# Mutational analysis of a minibinder against an Invasion associated locus B family protein

The target is an Invasion associated locus B family protein from Xanthobacter; the sequence used may be one domain of it.

Target sequence: MRFWGIAIVAAAVMAAGAAEAGKQTNTQFRAFGQWKVETVLDDGKFFLCRGVTKTSGGIVGLLYYPNGKWAIAFPDLSLKPGSKVSGSLEIGKASQPVELVASQPGVRERVFITDDVLNALRQGGRVSLKIAGKSFDWDMTDAGQAIGAVQDCWTAGKKIGG

Starting minibinder sequence: MEELIARAYAYLRARGQIILFEMNNEAADNIYDLTLRARDAKTGEILNHLFKLNTETGEVKYVSKMPADTPTG

This is the structural model for those sequences.
Amino acid sequence: MRFWGIAIVAAAVMAAGAAEAGKQTNTQFRAFGQWKVETVLDDGKFFLCRGVTKTSGGIVGLLYYPNGKWAIAFPDLSLKPGSKVSGSLEIGKASQPVELVASQPGVRERVFITDDVLNALRQGGRVSLKIAGKSFDWDMTDAGQAIGAVQDCWTAGKKIGG
Amino acid sequence: MEELIARAYAYLRARGQIILFEMNNEAADNIYDLTLRARDAKTGEILNHLFKLNTETGEVKYVSKMPADTPTG
């Protein structure tokens, strides 16, 4: 008898064991204006919802994490990797300090936001960030609608798998 | 887009990497940040590998590698 069965079994086991990486899946929940609200799955399981908006300065995100906190994800800030930088994030009359350790090029920095900044975002408008001697300004019109849509997305997302 | 991601997979697999996790985020119009977490088959080291994908031009560019602690989302 030839060794065909052994080779076939080994190949089948290798293919099955090596066939699939896990992955993050981003699925559109709702879109309006410049905003897209997405359900984010981690290996098919609900992880979080986020809003992303296309601005002239890049794509800005608002994420609602499982720990109940909101974060802003910035476009590329072109910071020196590994540097500790401090700055200020402002919208309307609200502001907060920003401190971060810059990541590798192409990784988007994100910070948790205070309740005051979140409440100012509900009114919408321009968000400014001053950090590492640089200034950024993004049009976050309709952020209040996006926050509501992200919360709706979370309500729906908790039912995935159930 | 699946063709561009497949080329990034092929790039790492040709270099002895076992791909464990894929994360894809839009960075700009037609530009995507693709992160592939991979284990080096010889050393066992796990790193995140960042690619930029251009869906308009078809370019797949390897950008950098970094510790495998980059958050999802």
């Amino acid at each position: 008898m030839r060794f065909w069965g052994i080779a076939i079994v080994a190949a089948a086991v290798m293919a099955a064991g090596a066939a699939e990486a896990g992955k993050q899946t981003n699925t559109q929940f709702r879109a309006f204006g410049q905003w897209k609200v997405e359900t984010v799955l981690d290996d098919g399981k609900f992880f979080l919802c986020r809003g992303v908006t296309k601005t002239s300065g890049g794509i800005v995100g608002l994420l609602y994490y499982p720990n109940g906190k909101w974060a802003i994800a910035f476009p590329d800030l072109s910071l020196k990797p590994g540097s500790k930088v401090s700055g200020s994030l402002e919208i309307g009359k609200a502001s907060q300090p920003v401190e971060l350790v810059a990541s590798q090029p192409g990784v988007r920095e994100r910070v948790f936001i205070t309740d005051d900044v979140l409440n100012a975002l509900r009114q919408g408008g321009r968000v400014s960030l001053k950090i590492a001697g640089k200034s950024f300004d993004w049009d976050m019109t309709d952020a209040g609608q996006a926050i509501g849509a992200v919360q709706d997305c979370w309500t729906a997302g908790k039912k995935i798998g159930g | 887009m699946e063709e561009l991601i497949a080329r990034a997979y092929a790039y790492l697999r040709a270099r002895g990497q076992i791909i464990l996790f894929e994360m894809n985020n839009e960075a700009a119009d037609n530009i995507y940040d693709l992160t592939l977490r991979a284990r080096d088959a010889k050393t066992g080291e796990i790193l995140n590998h960042l690619f930029k994908l251009n869906t308009e031009t078809g370019e797949v560019k390897y950008v950098s590698k970094m510790p495998a602690d980059t958050p999802t989302g």

Every structure and every binding effect described here is computed, and none has been measured.

## 1. Mutant I19L, F21L

This mutant combines two mutations in the binder's first strand, I19L and F21L, and it ranks far lower than the starting design. In the starting model, binder Ile19 only grazes target Ala21, whereas binder Phe21 lies against target Gly22, Lys23, Gln24 and Asp42. With both leucines present, the model no longer settles on a dependable placement, so no new contacts can be read. Leucine's smaller, non-aromatic side chain may cover this patch less well than phenylalanine, but the two mutations cannot be separated. The starting design remains the working design.

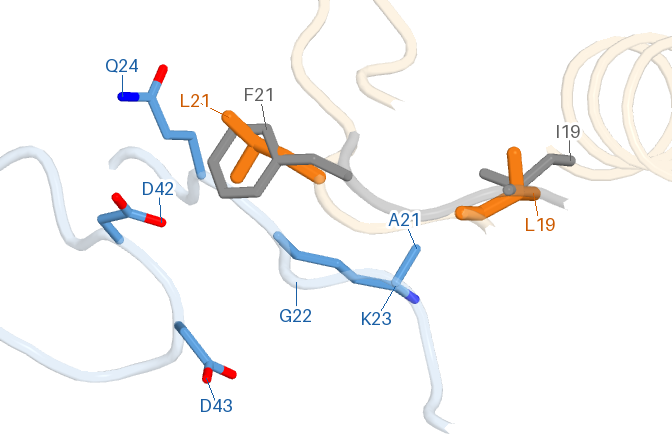
Close-up of I19L and F21L, with the old side chains in gray, the new ones in orange and target residues Ala21, Gly22, Lys23, Gln24, Asp42 and Asp43 in blue. Only one of the repeated predictions is pictured each time, with dashes for its possible hydrogen bonds; the text goes by what most predictions agree on, which may be fewer bonds.

## 2. Mutant G73L

The mutation G73L changes the binder's last residue, which lies in a loop. Predicted affinity falls sharply. Gly73 uses its backbone to hydrogen-bond with target Gln24 and Arg50; with leucine there, the predicted complex has no reliable arrangement. The added bulk may disturb this chain end, although the model cannot show how. The starting design is kept.

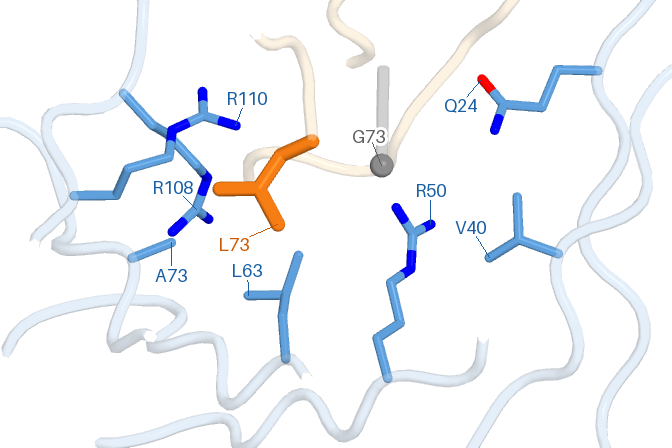
Close-up of G73L with target residues Gln24, Val40, Arg50, Leu63, Ala73, Arg108 and Arg110.

## 3. Mutant L20Y, A27L

Two first-strand mutations, L20Y and A27L, are made together here, and the pair is predicted to be strongly harmful. Binder Leu20 pairs backbone to backbone with target Gly22, while binder Ala27 lightly touches target Ile59. Neither contact can be followed into the mutant, whose predicted placement is not trustworthy. Both new side chains are larger, which may be hard to fit on this strand, but the share of each in the loss is unknown. The working design is still the starting one.

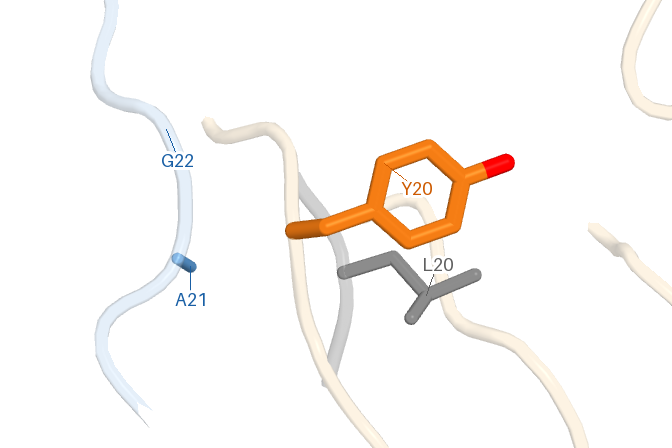
Close-up of L20Y with target residues Ala21 and Gly22.

## 4. Mutant F21K, M66F

Here F21K, in the first strand, is combined with M66F, in the fourth. The mutant ranks higher than the starting design and becomes the working design. Lys21 still lies along target Gly22 and Lys23, and it adds salt bridges to target Asp42 and Asp43. Phe66 keeps the contact with target Val107 that Met66 had and extends to target Gln104. Elsewhere, binder Glu22 gains a salt bridge to target Lys23, and the side chain of binder Ser64 hydrogen-bonds to the backbone of target Pro105, while binder Asn25 loses its hydrogen bond to target Gln24. A positive charge facing two aspartates is a plausible source of the gain, but the benefit belongs to the pair, since neither mutation is tested alone.

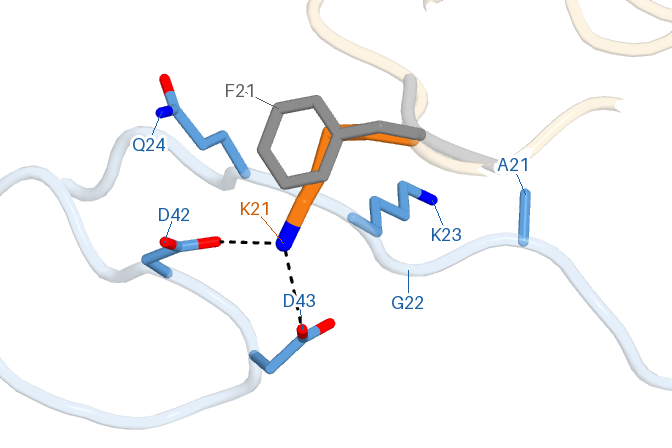
Close-up of F21K with target residues Ala21, Gly22, Lys23, Gln24, Asp42 and Asp43.

## 5. Mutant D33F

The mutation D33F falls in the binder's second strand, and predicted binding is greatly reduced. Asp33 sits at the edge of the interface, lightly touching target Gly106 and Arg108; Phe33 has no lasting contact with the target. Binder Asn25 also loses a hydrogen bond to target Asn26. Removing a negative charge near an arginine may contribute, though such slight contacts hardly explain so large a drop. The working design is unchanged.

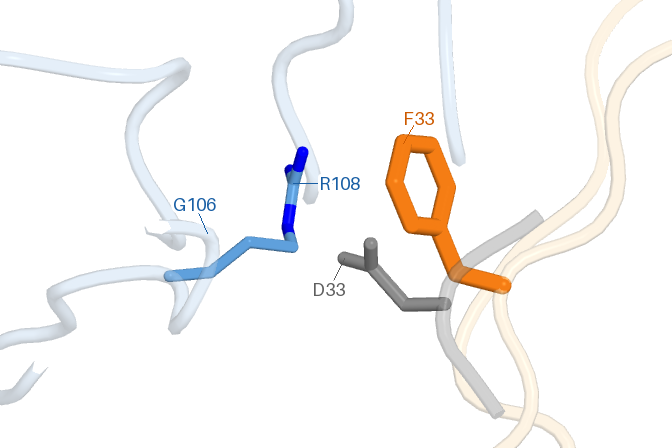
Close-up of D33F with target residues Gly106 and Arg108.

## 6. Mutant Y9M

With Y9M, in the binder's first helix, predicted affinity stays about the same. Tyr9 brushes target Ala21, and Met9 does not hold even that contact. The model also loses the salt bridge from binder Glu22 to target Lys23 and the backbone hydrogen bond from binder Gly73 to target Arg110, without a matching fall in rank. Position 9 may simply contribute little in this design. The mutation is not carried forward.

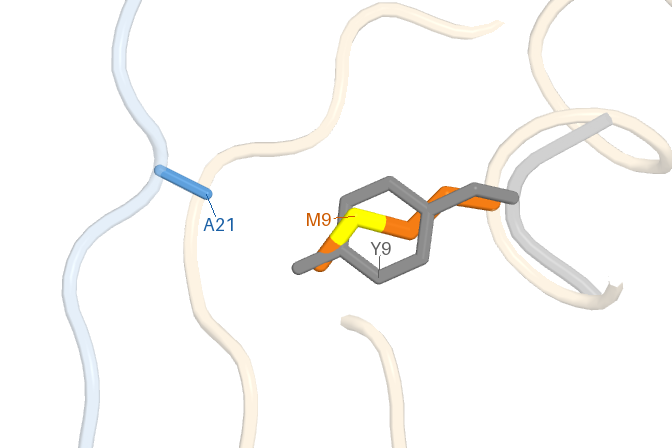
Close-up of Y9M with target residue Ala21.

## 7. Mutant E22L, D33S

This mutant joins E22L in the first strand with D33S in the second, and it ranks far lower than the working design. Binder Glu22 pairs through its backbone with target Gly22 and Gln24, while its side chain lies on target Lys23 and forms a salt bridge with it. Asp33 again touches target Gly106 and Arg108 only lightly. No dependable pose emerges for the mutant. Both mutations remove a negative charge near a basic target residue, which may be unfavorable, but their effects cannot be told apart. The working design stands.

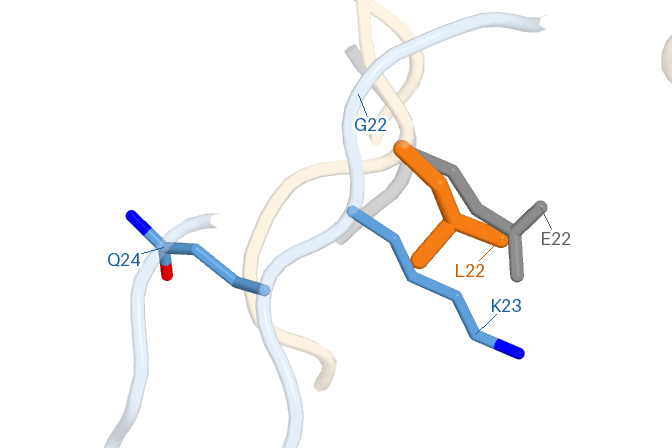
Close-up of E22L, laid onto the earlier design's pose, with target residues Gly22, Lys23 and Gln24.

## 8. Mutant E22M

E22M tests position 22 alone, and it is predicted to be severely harmful. Met22 keeps the backbone pairing with target Gly22 and Gln24 and still lies against target Lys23, but the salt bridge is gone. Binder Gly73 also loses its backbone hydrogen bond to target Arg110. Methionine is uncharged and cannot answer the lysine's positive charge, a likely part of the loss. The working design keeps Glu22.

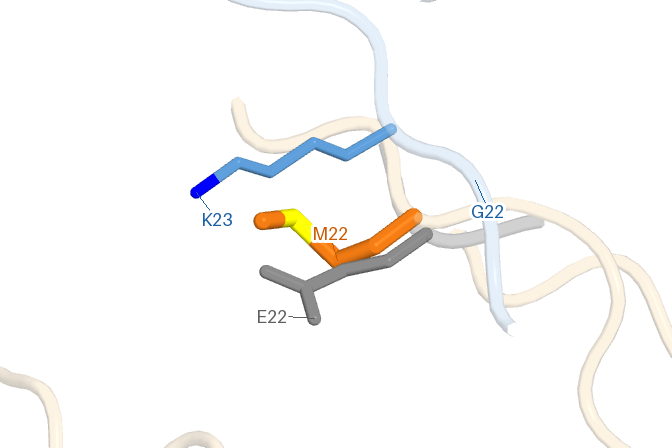
Close-up of E22M with target residues Gly22 and Lys23.

## 9. Mutant E22Y

At the same position, E22Y gives a mutant whose predicted affinity decreases, though less drastically than with methionine. Tyr22 retains the backbone pairing and the packing against target Lys23, again without a salt bridge. Binder Lys21 no longer rests on target Lys23, and binder Gly73 loses its bond to target Arg110. The missing negative charge is again a reasonable explanation. Glu22 stays in the working design.

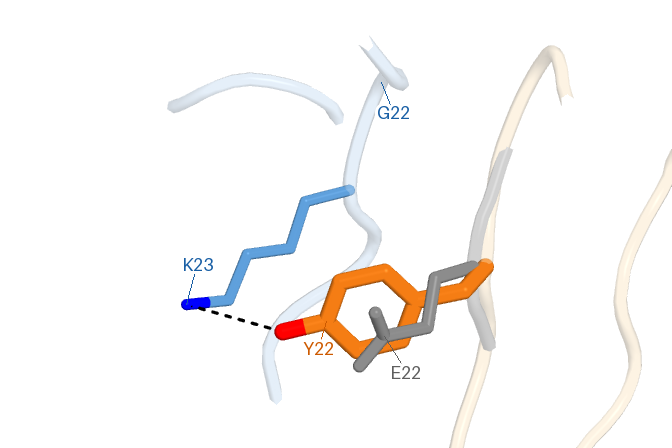
Close-up of E22Y with target residues Gly22 and Lys23.

## 10. Mutant A27G

The mutation A27G trims a small side chain near the end of the first strand, and predicted binding is essentially unchanged. Ala27 lightly touches target Ile59; Gly27 stays close to it and to target Arg108. Binder Glu26 loses its packing on target Ile59. So small a side chain probably had little to lose. The working design retains Ala27.

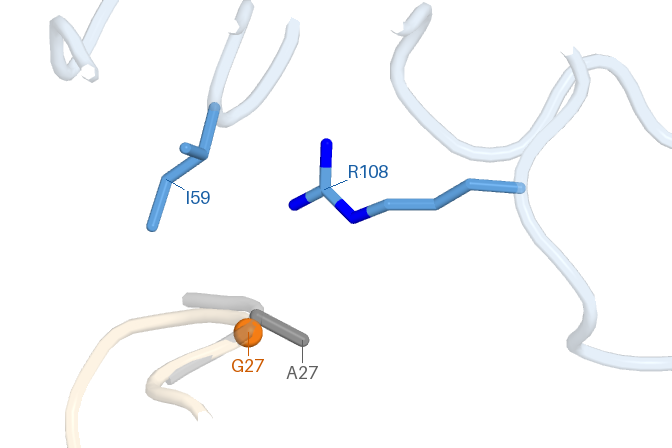
Close-up of A27G with target residues Ile59 and Arg108.

## 11. Mutant G73L

G73L returns, now in a binder that carries Lys21 and Phe66. This time predicted affinity rises, and the mutant becomes the working design. The backbone hydrogen bond to target Arg110 is kept, and the new leucine side chain lies against target Arg50, where glycine had nothing to offer. That added nonpolar surface may account for the gain. Why the same mutation fares so differently in the starting design is not clear from the contacts.

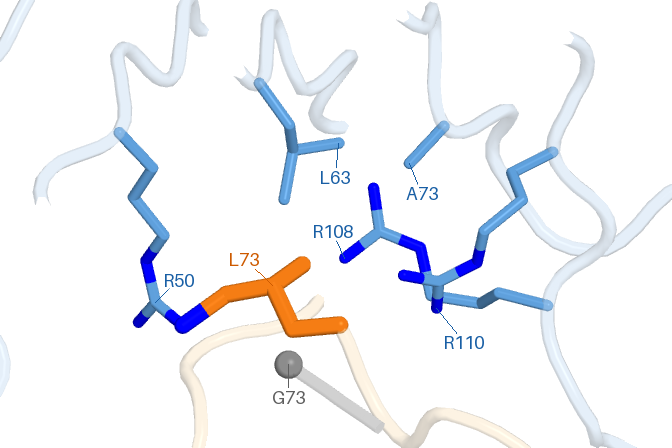
Close-up of G73L with target residues Arg50, Leu63, Ala73, Arg108 and Arg110.

## 12. Mutant V63I

V63I enlarges a fourth-strand side chain slightly, and the mutant ranks level with the working design. Val63 packs against target Pro105, and Ile63 does the same. Both are nonpolar and similar in shape, so the lack of change is unsurprising. Val63 is kept.

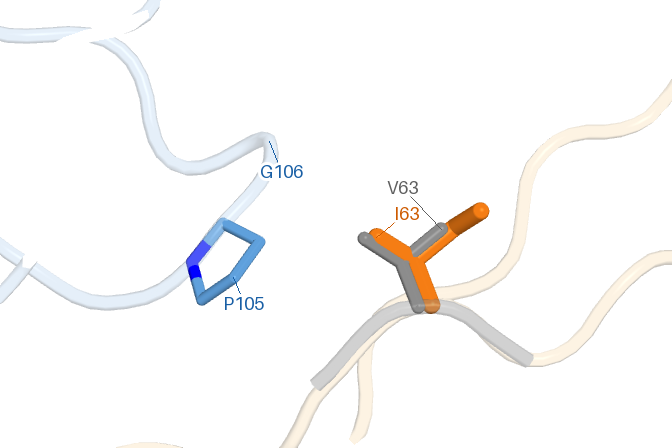
Close-up of V63I with target residues Pro105 and Gly106.

## 13. Mutant S64T

The mutation S64T, also in the fourth strand, lowers predicted affinity. The side chain of Ser64 hydrogen-bonds to the backbone of target Pro105 and packs on that residue; Thr64 loses both contacts and meets target Gln104 instead. Binder Val63 and Phe66 lose packing nearby, while binder Leu73 shifts from target Arg50 toward Leu63 and Arg108. Threonine keeps the hydroxyl, so its extra bulk may be what disturbs the fit. The working design holds on to Ser64.

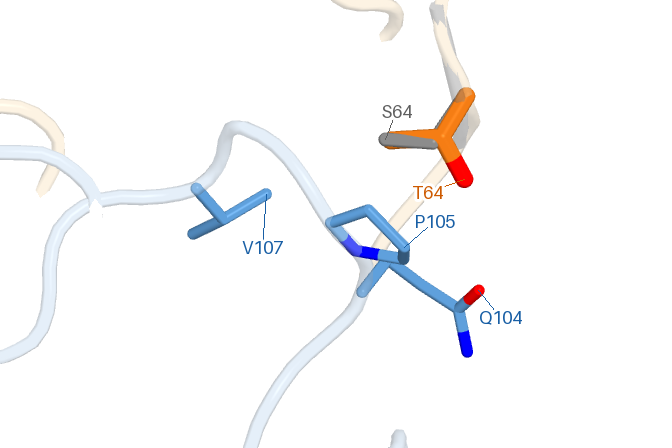
Close-up of S64T with target residues Gln104, Pro105 and Val107.

## 14. Mutant L73M

L73M exchanges one nonpolar side chain for another at the chain end, and it is predicted to be harmless. Met73 reproduces both contacts of Leu73: packing on target Arg50 and a backbone hydrogen bond to target Arg110. Their similar size and polarity fit this result. Leu73 remains.

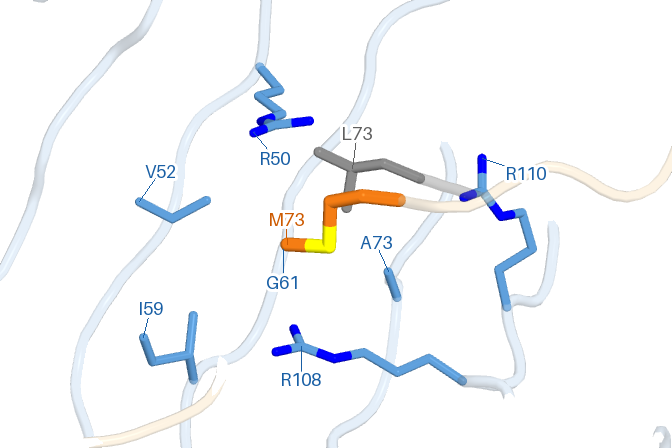
Close-up of L73M with target residues Arg50, Val52, Ile59, Gly61, Ala73, Arg108 and Arg110.

## 15. Mutant T72V

T72V alters the loop residue just before Leu73. Predicted binding is improved, and the mutant becomes the working design. Thr72 only skims target Arg110, and Val72 makes no steady contact at all. The visible change is next door: binder Leu73 now packs on target Ala73 and Arg108, giving up its packing on Arg50 and its backbone bond to Arg110. The benefit may therefore be indirect, but the contacts do not settle it.

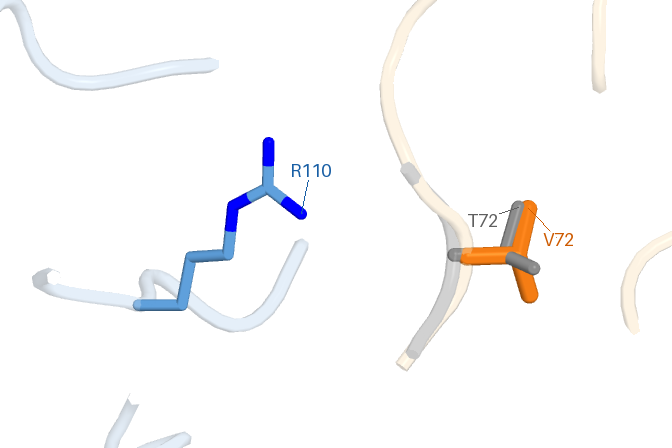
Close-up of T72V with target residue Arg110.

## 16. Mutant E22D

E22D keeps the negative charge at position 22 on a shorter side chain, and the mutant ranks lower than the working design. Asp22 preserves the backbone pairing with target Gly22 and Gln24 and the packing on target Lys23, but not the salt bridge. Aspartate's shorter reach is the likely reason. Glu22 is retained.

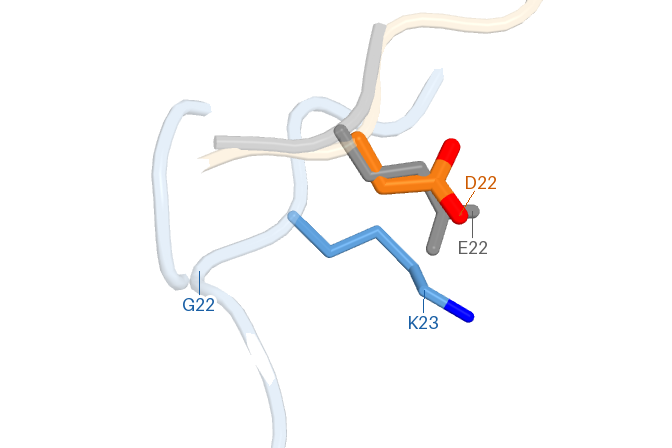
Close-up of E22D with target residues Gly22 and Lys23.

## The final design

The best design is the one reached with T72V. It carries F21K, M66F, G73L and T72V, and its predicted affinity is far higher than that of the starting design.

Final minibinder sequence: MEELIARAYAYLRARGQIILKEMNNEAADNIYDLTLRARDAKTGEILNHLFKLNTETGEVKYVSKFPADTPVL

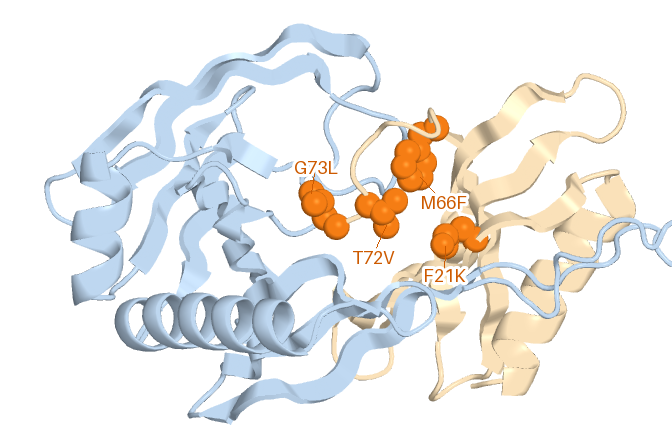
The whole final complex, with the target in pale blue, the binder in pale orange and the side chains that differ from the start as orange spheres.

## What this target wants from a binder

The predictions favor a first strand that pairs with target Gly22 and Gln24 through its backbone and presents charges matched to the target's own. Position 22 calls for glutamate: methionine, tyrosine and aspartate each lower the rank and lose the salt bridge to target Lys23. That bridge is not the whole story, because Y9M loses it too at no predicted cost. Lysine at position 21 suits target Asp42 and Asp43, although its benefit was seen only together with Phe66. Binder Glu26 and Asp29 form salt bridges with target lysines and are worth keeping, though neither was tested.

On the fourth strand, serine is preferred over threonine at position 64, and a nonpolar residue serves at 63. At the chain end, leucine or methionine suits position 73 once Lys21 and Phe66 are present, and valine is favored at 72. Positions 9 and 27 tolerate the single changes tried.

What the predictions advise against is losing the glutamate at 22 or placing phenylalanine at 33. Larger side chains at 20 and 27 also look risky, but they were tried only as a pair.